User: Which surface of phosphoglycolate phosphatase from Thermococcus sibiricus does this 77-residue minibinder cover?

Target: MIKAISIDIDGTITYPNRRLQENAVEAIRLAENLGIPVMLVTGNSACFAYAATILIGTTGPFIAEDGGVIGDKSNNRIFLGDMGDSMILWSELKKRYPNAEMSDTMKYGERRAGLVIKRTVPVEVVRGIIEELNLDLIAVDSGYAIHVKQPHVNKGEGIRNACQKLGITPEQVAHIGDGENDLDAFKVVGYRVAVAQAPEVLKREADHVTTKPYGDGGAEGIIHILKKFGYLEI

Starting binder: MKITQEQFDALMQLIDKEATKIDGDVELVKDLDPEDKEDRHFLWVIGAAVVLDLRANGEDELADAFIDAYDKKYLYQ

Predicted starting complex, target first:
């Protein structure tokens, strides 16, 4: 029995240019009105995820920094990770590659469980330094930035911890996502939805793939879940 | 309830003052570029701050009306 929905923000409730899609927000609010808490999931900062919780009106915990930070609408936060070896990596990277730059989102000091680096250097360079120095980190290229985090920090572990706050199990969650980093969410949840533009690696692991992309897909995915699990009539 | 234009303008003046306090290069929220990644994140944060202030003062109906107007003006388009 599905009792909550977890859903990505960028690429799942937005247009390709990251503007929020009104029909996706309407679907989220429909789920909430039917008593299904929605958990917003993002690789972005906790500050952003909190603001999205307030402006969209979701009641579930939010999951920020790809699972590194869990929070609620009262701004109580749990940190599942920390910076770890990230500043050792940064110091060595900057020394070898003076053109390396942190993402502008690091400027405001909100990141607690990861380092975000601009794509002025290839991710393979970052991974090489991690390996050479034997750091307890992984690096992921999102196509927009390089995310460096502790290996145990992922969306699945974030969802697992958020479920404890709700008093439910991860098997009672349906997840909607659009990226490879949603595979970790798919490993823990009870129902897996990929939006139409998602990579094939995610679609192959999905229980349902939407016909529409981006925020249209997020909206379709929510409606599909609500109908499939008996909250809306077919 | 629907927010009046006068109420919206008054709240936007408050937002503009808060934006300038946070980033002295931002004088007016309307001058932020919703297509720019940093400006978009700032639009989310400052909008949420207004909503939180309204709710803390018991103005929940006005907060809901503000969210509707703010989302349509700055977040959806």
């Amino acid at each position: 029995m599905i009792k909550a929905i977890s859903i990505d923000i960028d690429g799942t409730i937005t247009y390709p240019n990251r503007r929020l899609q009104e029909n996706a927000v309407e679907a989220i609010r429909l789920a909430e009105n039917l008593g299904i808490p929605v958990m917003l999931v993002t690789g972005n900062s906790a500050c952003f995820a909190y603001a999205a919780t307030i402006l969209i009106g979701t009641t579930g915990p939010f999951i920020a920094e790809d699972g590194g930070v869990i929070g609620d609408k009262s701004n109580n936060r749990i940190f599942l990770g920390d910076m770890g070896d990230s500043m050792i990596l940064w110091s060595e990277l900057k020394k070898r590659y003076p053109n390396a730059e942190m993402s502008d989102t690091m400027k405001y000091g909100e990141r607690r469980a990861g380092l975000v680096i601009k794509r002025t250097v290839p991710v393979e360079v970052v991974r090489g330094i991690i390996e050479e120095l034997n750091l307890d980190l992984i690096a992921v290229d999102s196509g927009y930035a390089i995310h460096v985090k502790q290996p145990h920090v992922n969306k699945g572990e974030g969802i697992r911890n958020a479920c404890q706050k709700l008093g439910i199990t991860p098997e009672q969650v349906a997840h909607i996502g659009d990226g490879e980093n949603d595979l970790d969410a798919f490993k823990v949840v009870g129902y897996r939805v990929a939006v139409a533009q998602a990579p094939e690696v995610l679609k192959r692991e999905a229980d349902h793939v939407t016909t529409k992309p981006y925020g249209d897909g997020g909206a379709e995915g929510i409606i599909h879940i609500l109908k499939k699990f008996g909250y809306l009539e077919i | 309830m629907k927010i009046t234009q006068e109420q919206f303008d008054a709240l936007m003046q408050l937002i503009d003052k808060e934006a300038t306090k946070i980033d002295g290069d931002v004088e007016l929220v309307k001058d932020l570029d919703p297509e720019d990644k940093e400006d978009r994140h700032f639009l989310w944060v400052i909008g949420a701050a207004v909503v939180l202030d309204l709710r803390a003062n018991g103005e929940d109906e006005l907060a809901d009306a503000f969210i509707d107007a703010y989302d349509k003006k700055y977040l959806y388009q």

Model: It covers a largely hydrophobic target helix bearing Phe48, Ala51, Ile54 and Leu55, and a more polar stretch from Asn17 to Arg29. The binder meets them mainly with its second and third helices and its tail. All structures and outcomes here are computed predictions, untested by experiment.

User: With the start as the baseline, what do W44M and L52Y do together?

Model: In the second helix, binder Trp44 touches target Leu20, Phe48, Ala51, Ala52, Leu55 and Ile56, while binder Leu52 meets target Tyr50 and Ile54. The modelled interface deteriorates sharply, and the pair is dropped. The binder has no reliable placement. Losing the broad ring or crowding position 52 could be responsible.

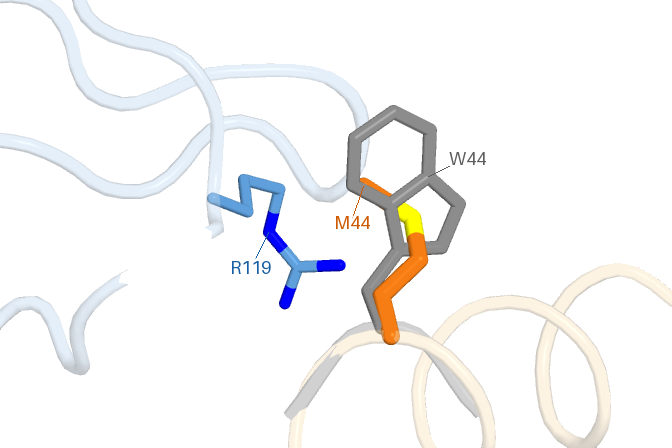
W44M near target Arg119, with the earlier binder overlaid; old side chains are gray, new ones orange and target residues blue. The close-ups each come from a single predicted structure, whose polar contacts are dashed; some don't hold up in repeat predictions, and the text doesn't count them.

User: What about Y76Q?

Model: Tyr76, in the binder's tail, lies against target Leu20, Gln21, Glu22 and Val25. This design deteriorates greatly, so tyrosine stays. No dependable arrangement emerges, perhaps because flexible, polar glutamine cannot replace the ring's packing surface.

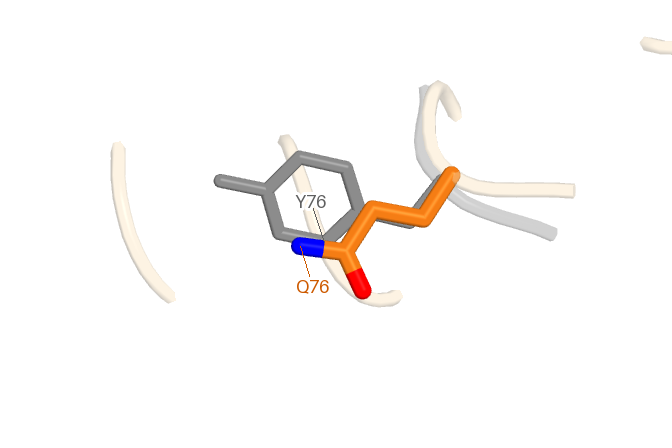
Y76Q, with the earlier binder overlaid.

User: And W44F?

Model: This replaces the binder tryptophan spanning target Leu20 and the hydrophobic helix. The modelled interface improves greatly, making this the baseline. Phe44 keeps target Phe48, Ala51, Ala52 and Leu55 but gives up Leu20 and Ile56, while binder Arg40 gains a salt bridge to target Asp10. The smaller ring may let this particular binder settle differently.

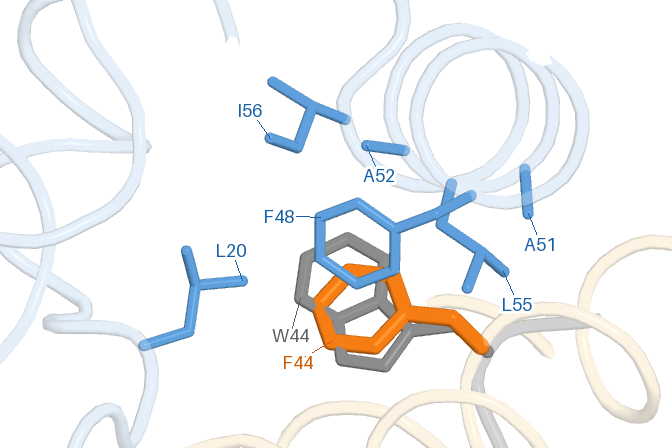
W44F with target Leu20, Phe48, Ala51, Ala52, Leu55 and Ile56.

User: What does D71L do?

Model: Asp71, in the binder's third helix, forms a salt bridge with target Arg29. The modelled interface improves, and the mutation is kept. Leu71 rests on target Leu55, probably extending the hydrophobic contact, while binder Asp68 takes over the bridge and binder Lys72 pairs with target Glu22.

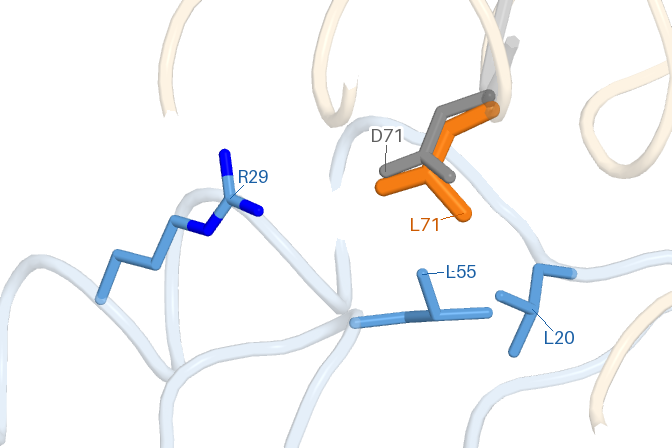
D71L with target Leu20, Arg29 and Leu55.

User: How does K37S fare?

Model: Lys37, early in the binder's second helix, touches target Thr105. The modelled interface is about the same, so the baseline stands. Serine hydrogen-bonds to target Arg18, and elsewhere one salt bridge forms as another breaks, so the changes may cancel.

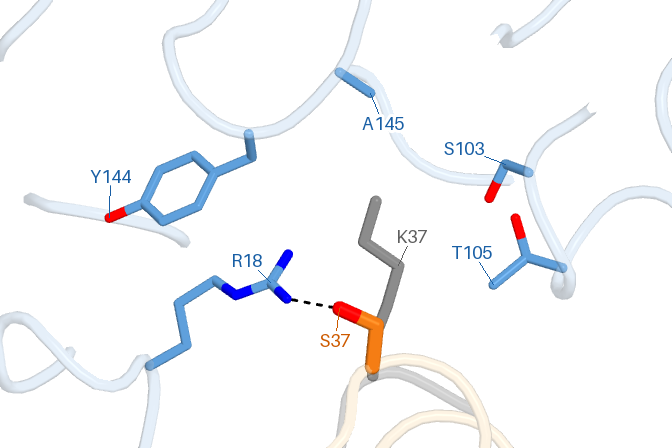
K37S with target Arg18, Thr105 and Tyr144.

User: What about E35L?

Model: Binder loop residue Glu35 hydrogen-bonds to target Asn17 and lies against both Asn17 and Arg19. The modelled interface holds steady, and glutamate stays. Leucine touches both residues without the hydrogen bond, suggesting that this bond is dispensable.

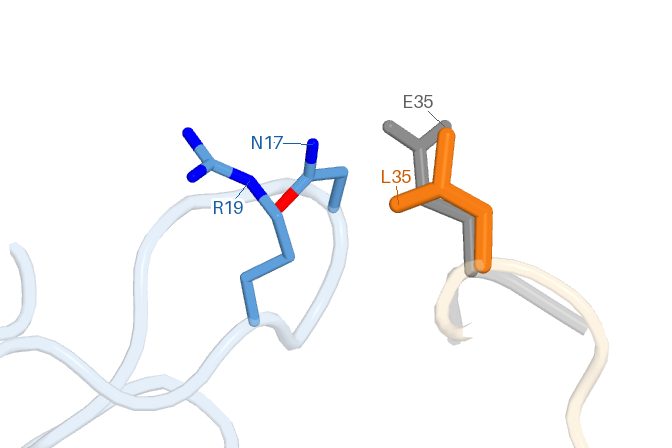
E35L with target Asn17 and Arg19.

User: And F44W on this baseline?

Model: Binder Phe44 sits on target Phe48, Ala51, Ala52 and Leu55. There is little change in the modelled interface, and phenylalanine remains. Tryptophan regains target Leu20 and Ile56, but binder Arg40 loses its bridge to target Asp10. With Leu71 in the binder, either ring serves, so phenylalanine's earlier advantage apparently depends on its surroundings.

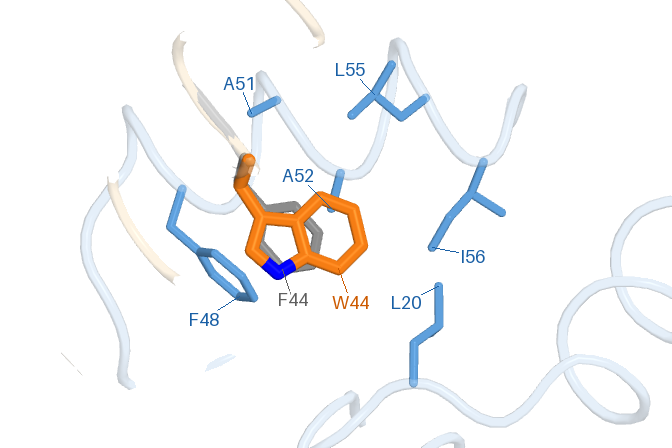
F44W with target Leu20, Phe48, Ala51, Ala52, Leu55 and Ile56.

User: What happens with F42I plus G47A?

Model: In the second helix, binder Phe42 only grazes target Tyr108, and binder Gly47 scarcely reaches target Leu55. The modelled interface improves, and both join the baseline. Ile42 remains marginal, whereas Ala47 now presses on Leu55. Alanine may fill a gap and steady the helix, but neither mutation is assessed alone.

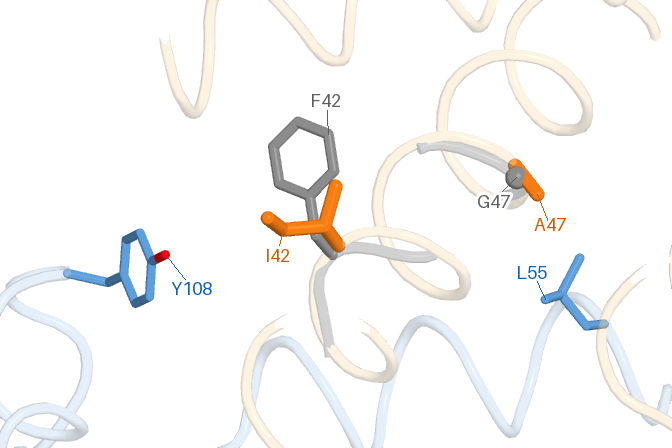
G47A and F42I with target Leu55 and Tyr108.

User: What does K37S do in this setting?

Model: Binder Lys37 still contacts target Thr105. Again the modelled interface is essentially unchanged, and lysine stays. Serine bonds to target Arg18 as before, so this position seems to accept either polar side chain.

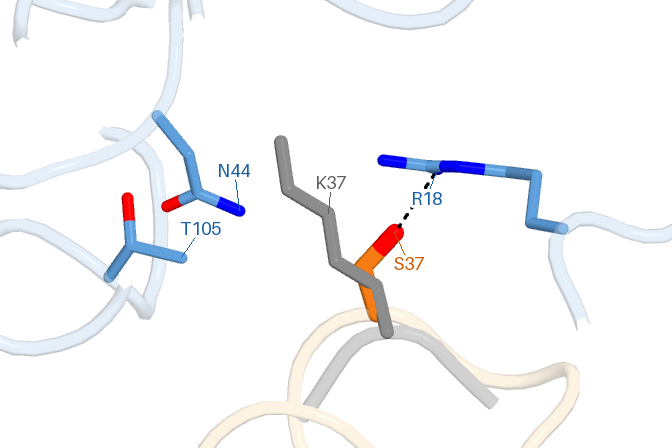
K37S with target Arg18, Asn44 and Thr105.

User: How about E18A?

Model: Glu18, in the binder's first helix, has no lasting contact with the target. The modelled interface deteriorates, and the mutation is discarded. Alanine makes no steady contact either, and the small shifts elsewhere, including around target Thr105, do not explain the result.

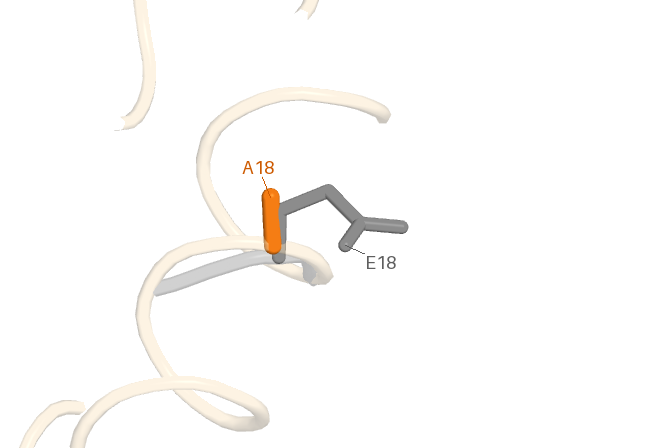
The binder's E18A mutation.

User: And Y76E?

Model: Binder Tyr76 covers target Leu20, Gln21, Glu22 and Val25, with a backbone hydrogen bond to Arg19. The modelled interface deteriorates severely, leaving the baseline in place. The binder cannot be positioned with confidence. Glutamate removes the ring and might also repel target Glu22.

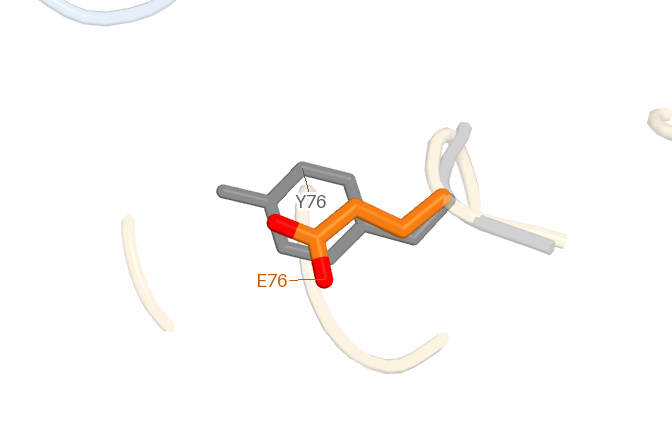
Y76E, with the earlier binder overlaid.

User: What about Y76H with Q77L?

Model: Binder Tyr76 holds that same patch, and its neighbour Gln77 touches target Tyr15. A large deterioration of the modelled interface follows, so neither is kept. His76 contacts and hydrogen-bonds to target Arg19, while binder Leu77 takes over target Leu20, Glu22 and Val25. The rearranged tail seems a poor substitute for tyrosine, though the two effects cannot be separated.

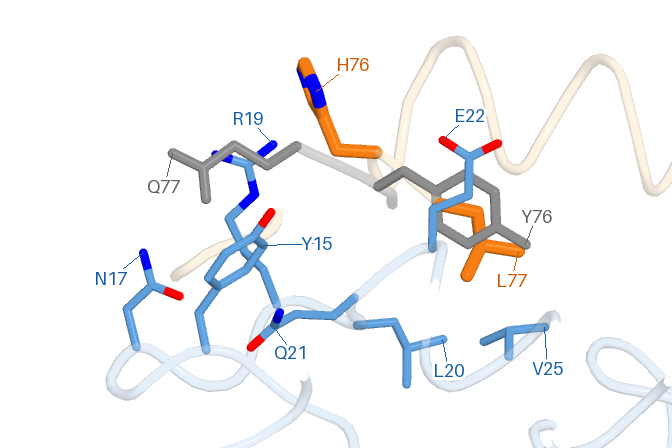
Y76H and Q77L with target Tyr15, Arg19, Leu20, Glu22 and Val25.

User: What does I46A do?

Model: Ile46, in the binder's second helix, makes no consistent target contact. The modelled interface improves, and this design becomes the baseline. Ala46 has no steady partner either, but binder Ile22 now meets target Tyr108, and binder Glu35 gains a backbone hydrogen bond to target Arg18. The effect is presumably indirect, perhaps through packing within the binder.

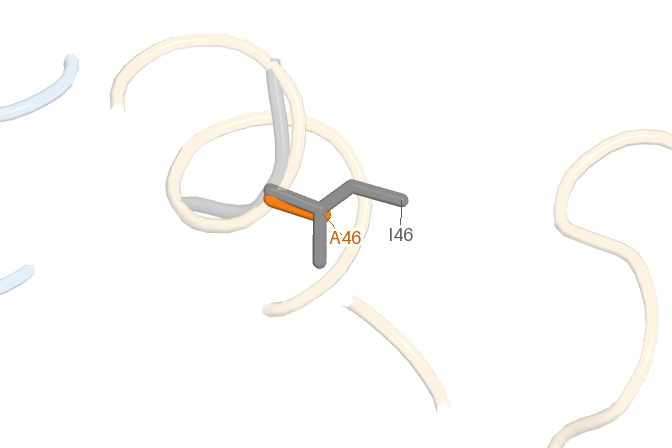
The binder's I46A mutation.

User: How does R40Y compare?

Model: Arg40, in the binder's second helix, bridges to target Asp10 and leans on Phe48 and Arg18, bonding to the latter's backbone despite their like charges. The modelled interface stays level, and arginine is retained. Tyrosine preserves the packing and hydrogen bond, so losing the salt bridge may be offset by losing the repulsion.

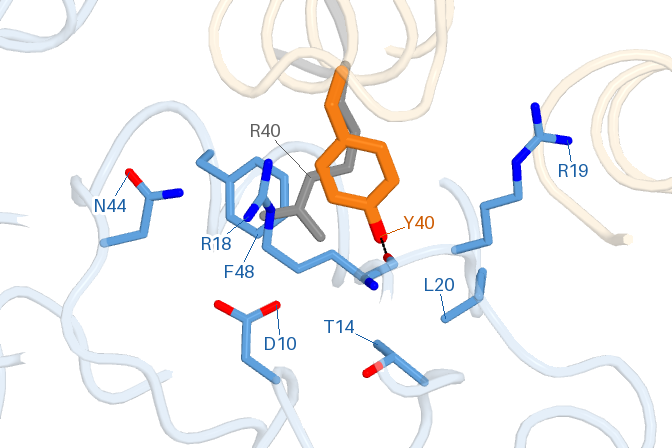
R40Y with target Asp10, Arg18 and Phe48.

User: And L62V?

Model: Leu62, in the binder's third helix, has no stable target partner. The modelled interface neither improves nor deteriorates appreciably, so leucine stays. Valine also lacks a partner, and the conservative swap is probably tolerated within the fold.

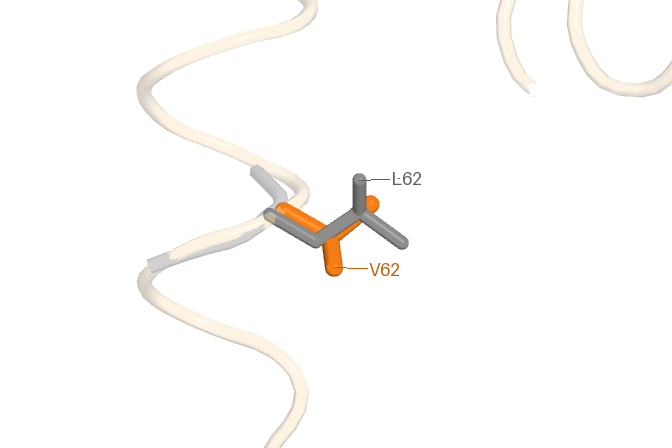
The binder's L62V mutation.

User: What about F44I?

Model: Binder Phe44 rests on target Phe48, Ala51, Ala52 and Leu55. The modelled interface deteriorates markedly, and the baseline is unchanged. The binder adopts a different pose, with Ile44 against target Asp85 and Ile88. A short, branched side chain probably cannot cover the original patch as either aromatic ring does.

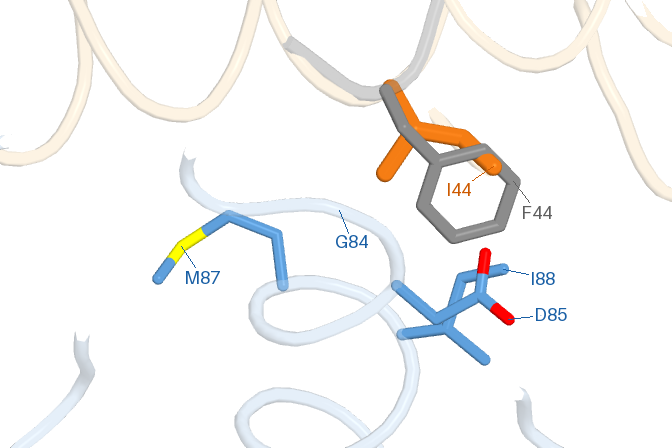
F44I near target Asp85 and Ile88, with the earlier binder overlaid.

User: Which design is best overall?

Model: The one carrying F42I, W44F, I46A, G47A and D71L. Its interface is confidently predicted and greatly improved over the start.

Its sequence: MKITQEQFDALMQLIDKEATKIDGDVELVKDLDPEDKEDRHILFVAAAAVVLDLRANGEDELADAFIDAYLKKYLYQ

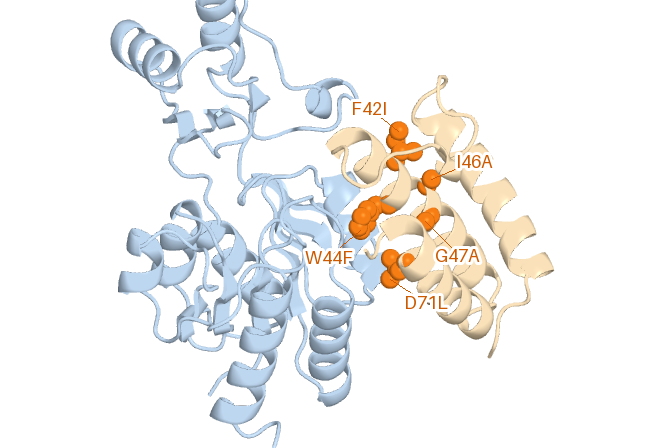
The whole final complex, with the target pale blue, the binder pale orange and side chains that differ from the start as orange spheres.

User: What does this target want from a binder?

Model: The predictions favor two aromatic anchors on the binder: position 44 over target Phe48, Ala51, Ala52 and Leu55, and Tyr76 over target Leu20, Gln21, Glu22 and Val25. Phenylalanine suits position 44, with tryptophan comparable once Leu71 is present.

Around them, the favored design places nonpolar Ala47, Ala48, Val51, Leu52 and Ile67 against target Ile54 or Leu55. Leucine is preferred to aspartate at binder position 71, although its own contact does not persist in the final model. Alanine is favored at 46, and Ala47 is supported only together with Ile42. At the rim, binder Asp68 and Lys72 complement target Arg29 and Glu22, while binder positions 35, 37 and 40 tolerate the alternatives tried.

The predictions argue against removing the ring at binder position 44, replacing Tyr76 with a smaller polar or acidic residue, or assuming that a residue without target contacts, such as binder Glu18, is free to change.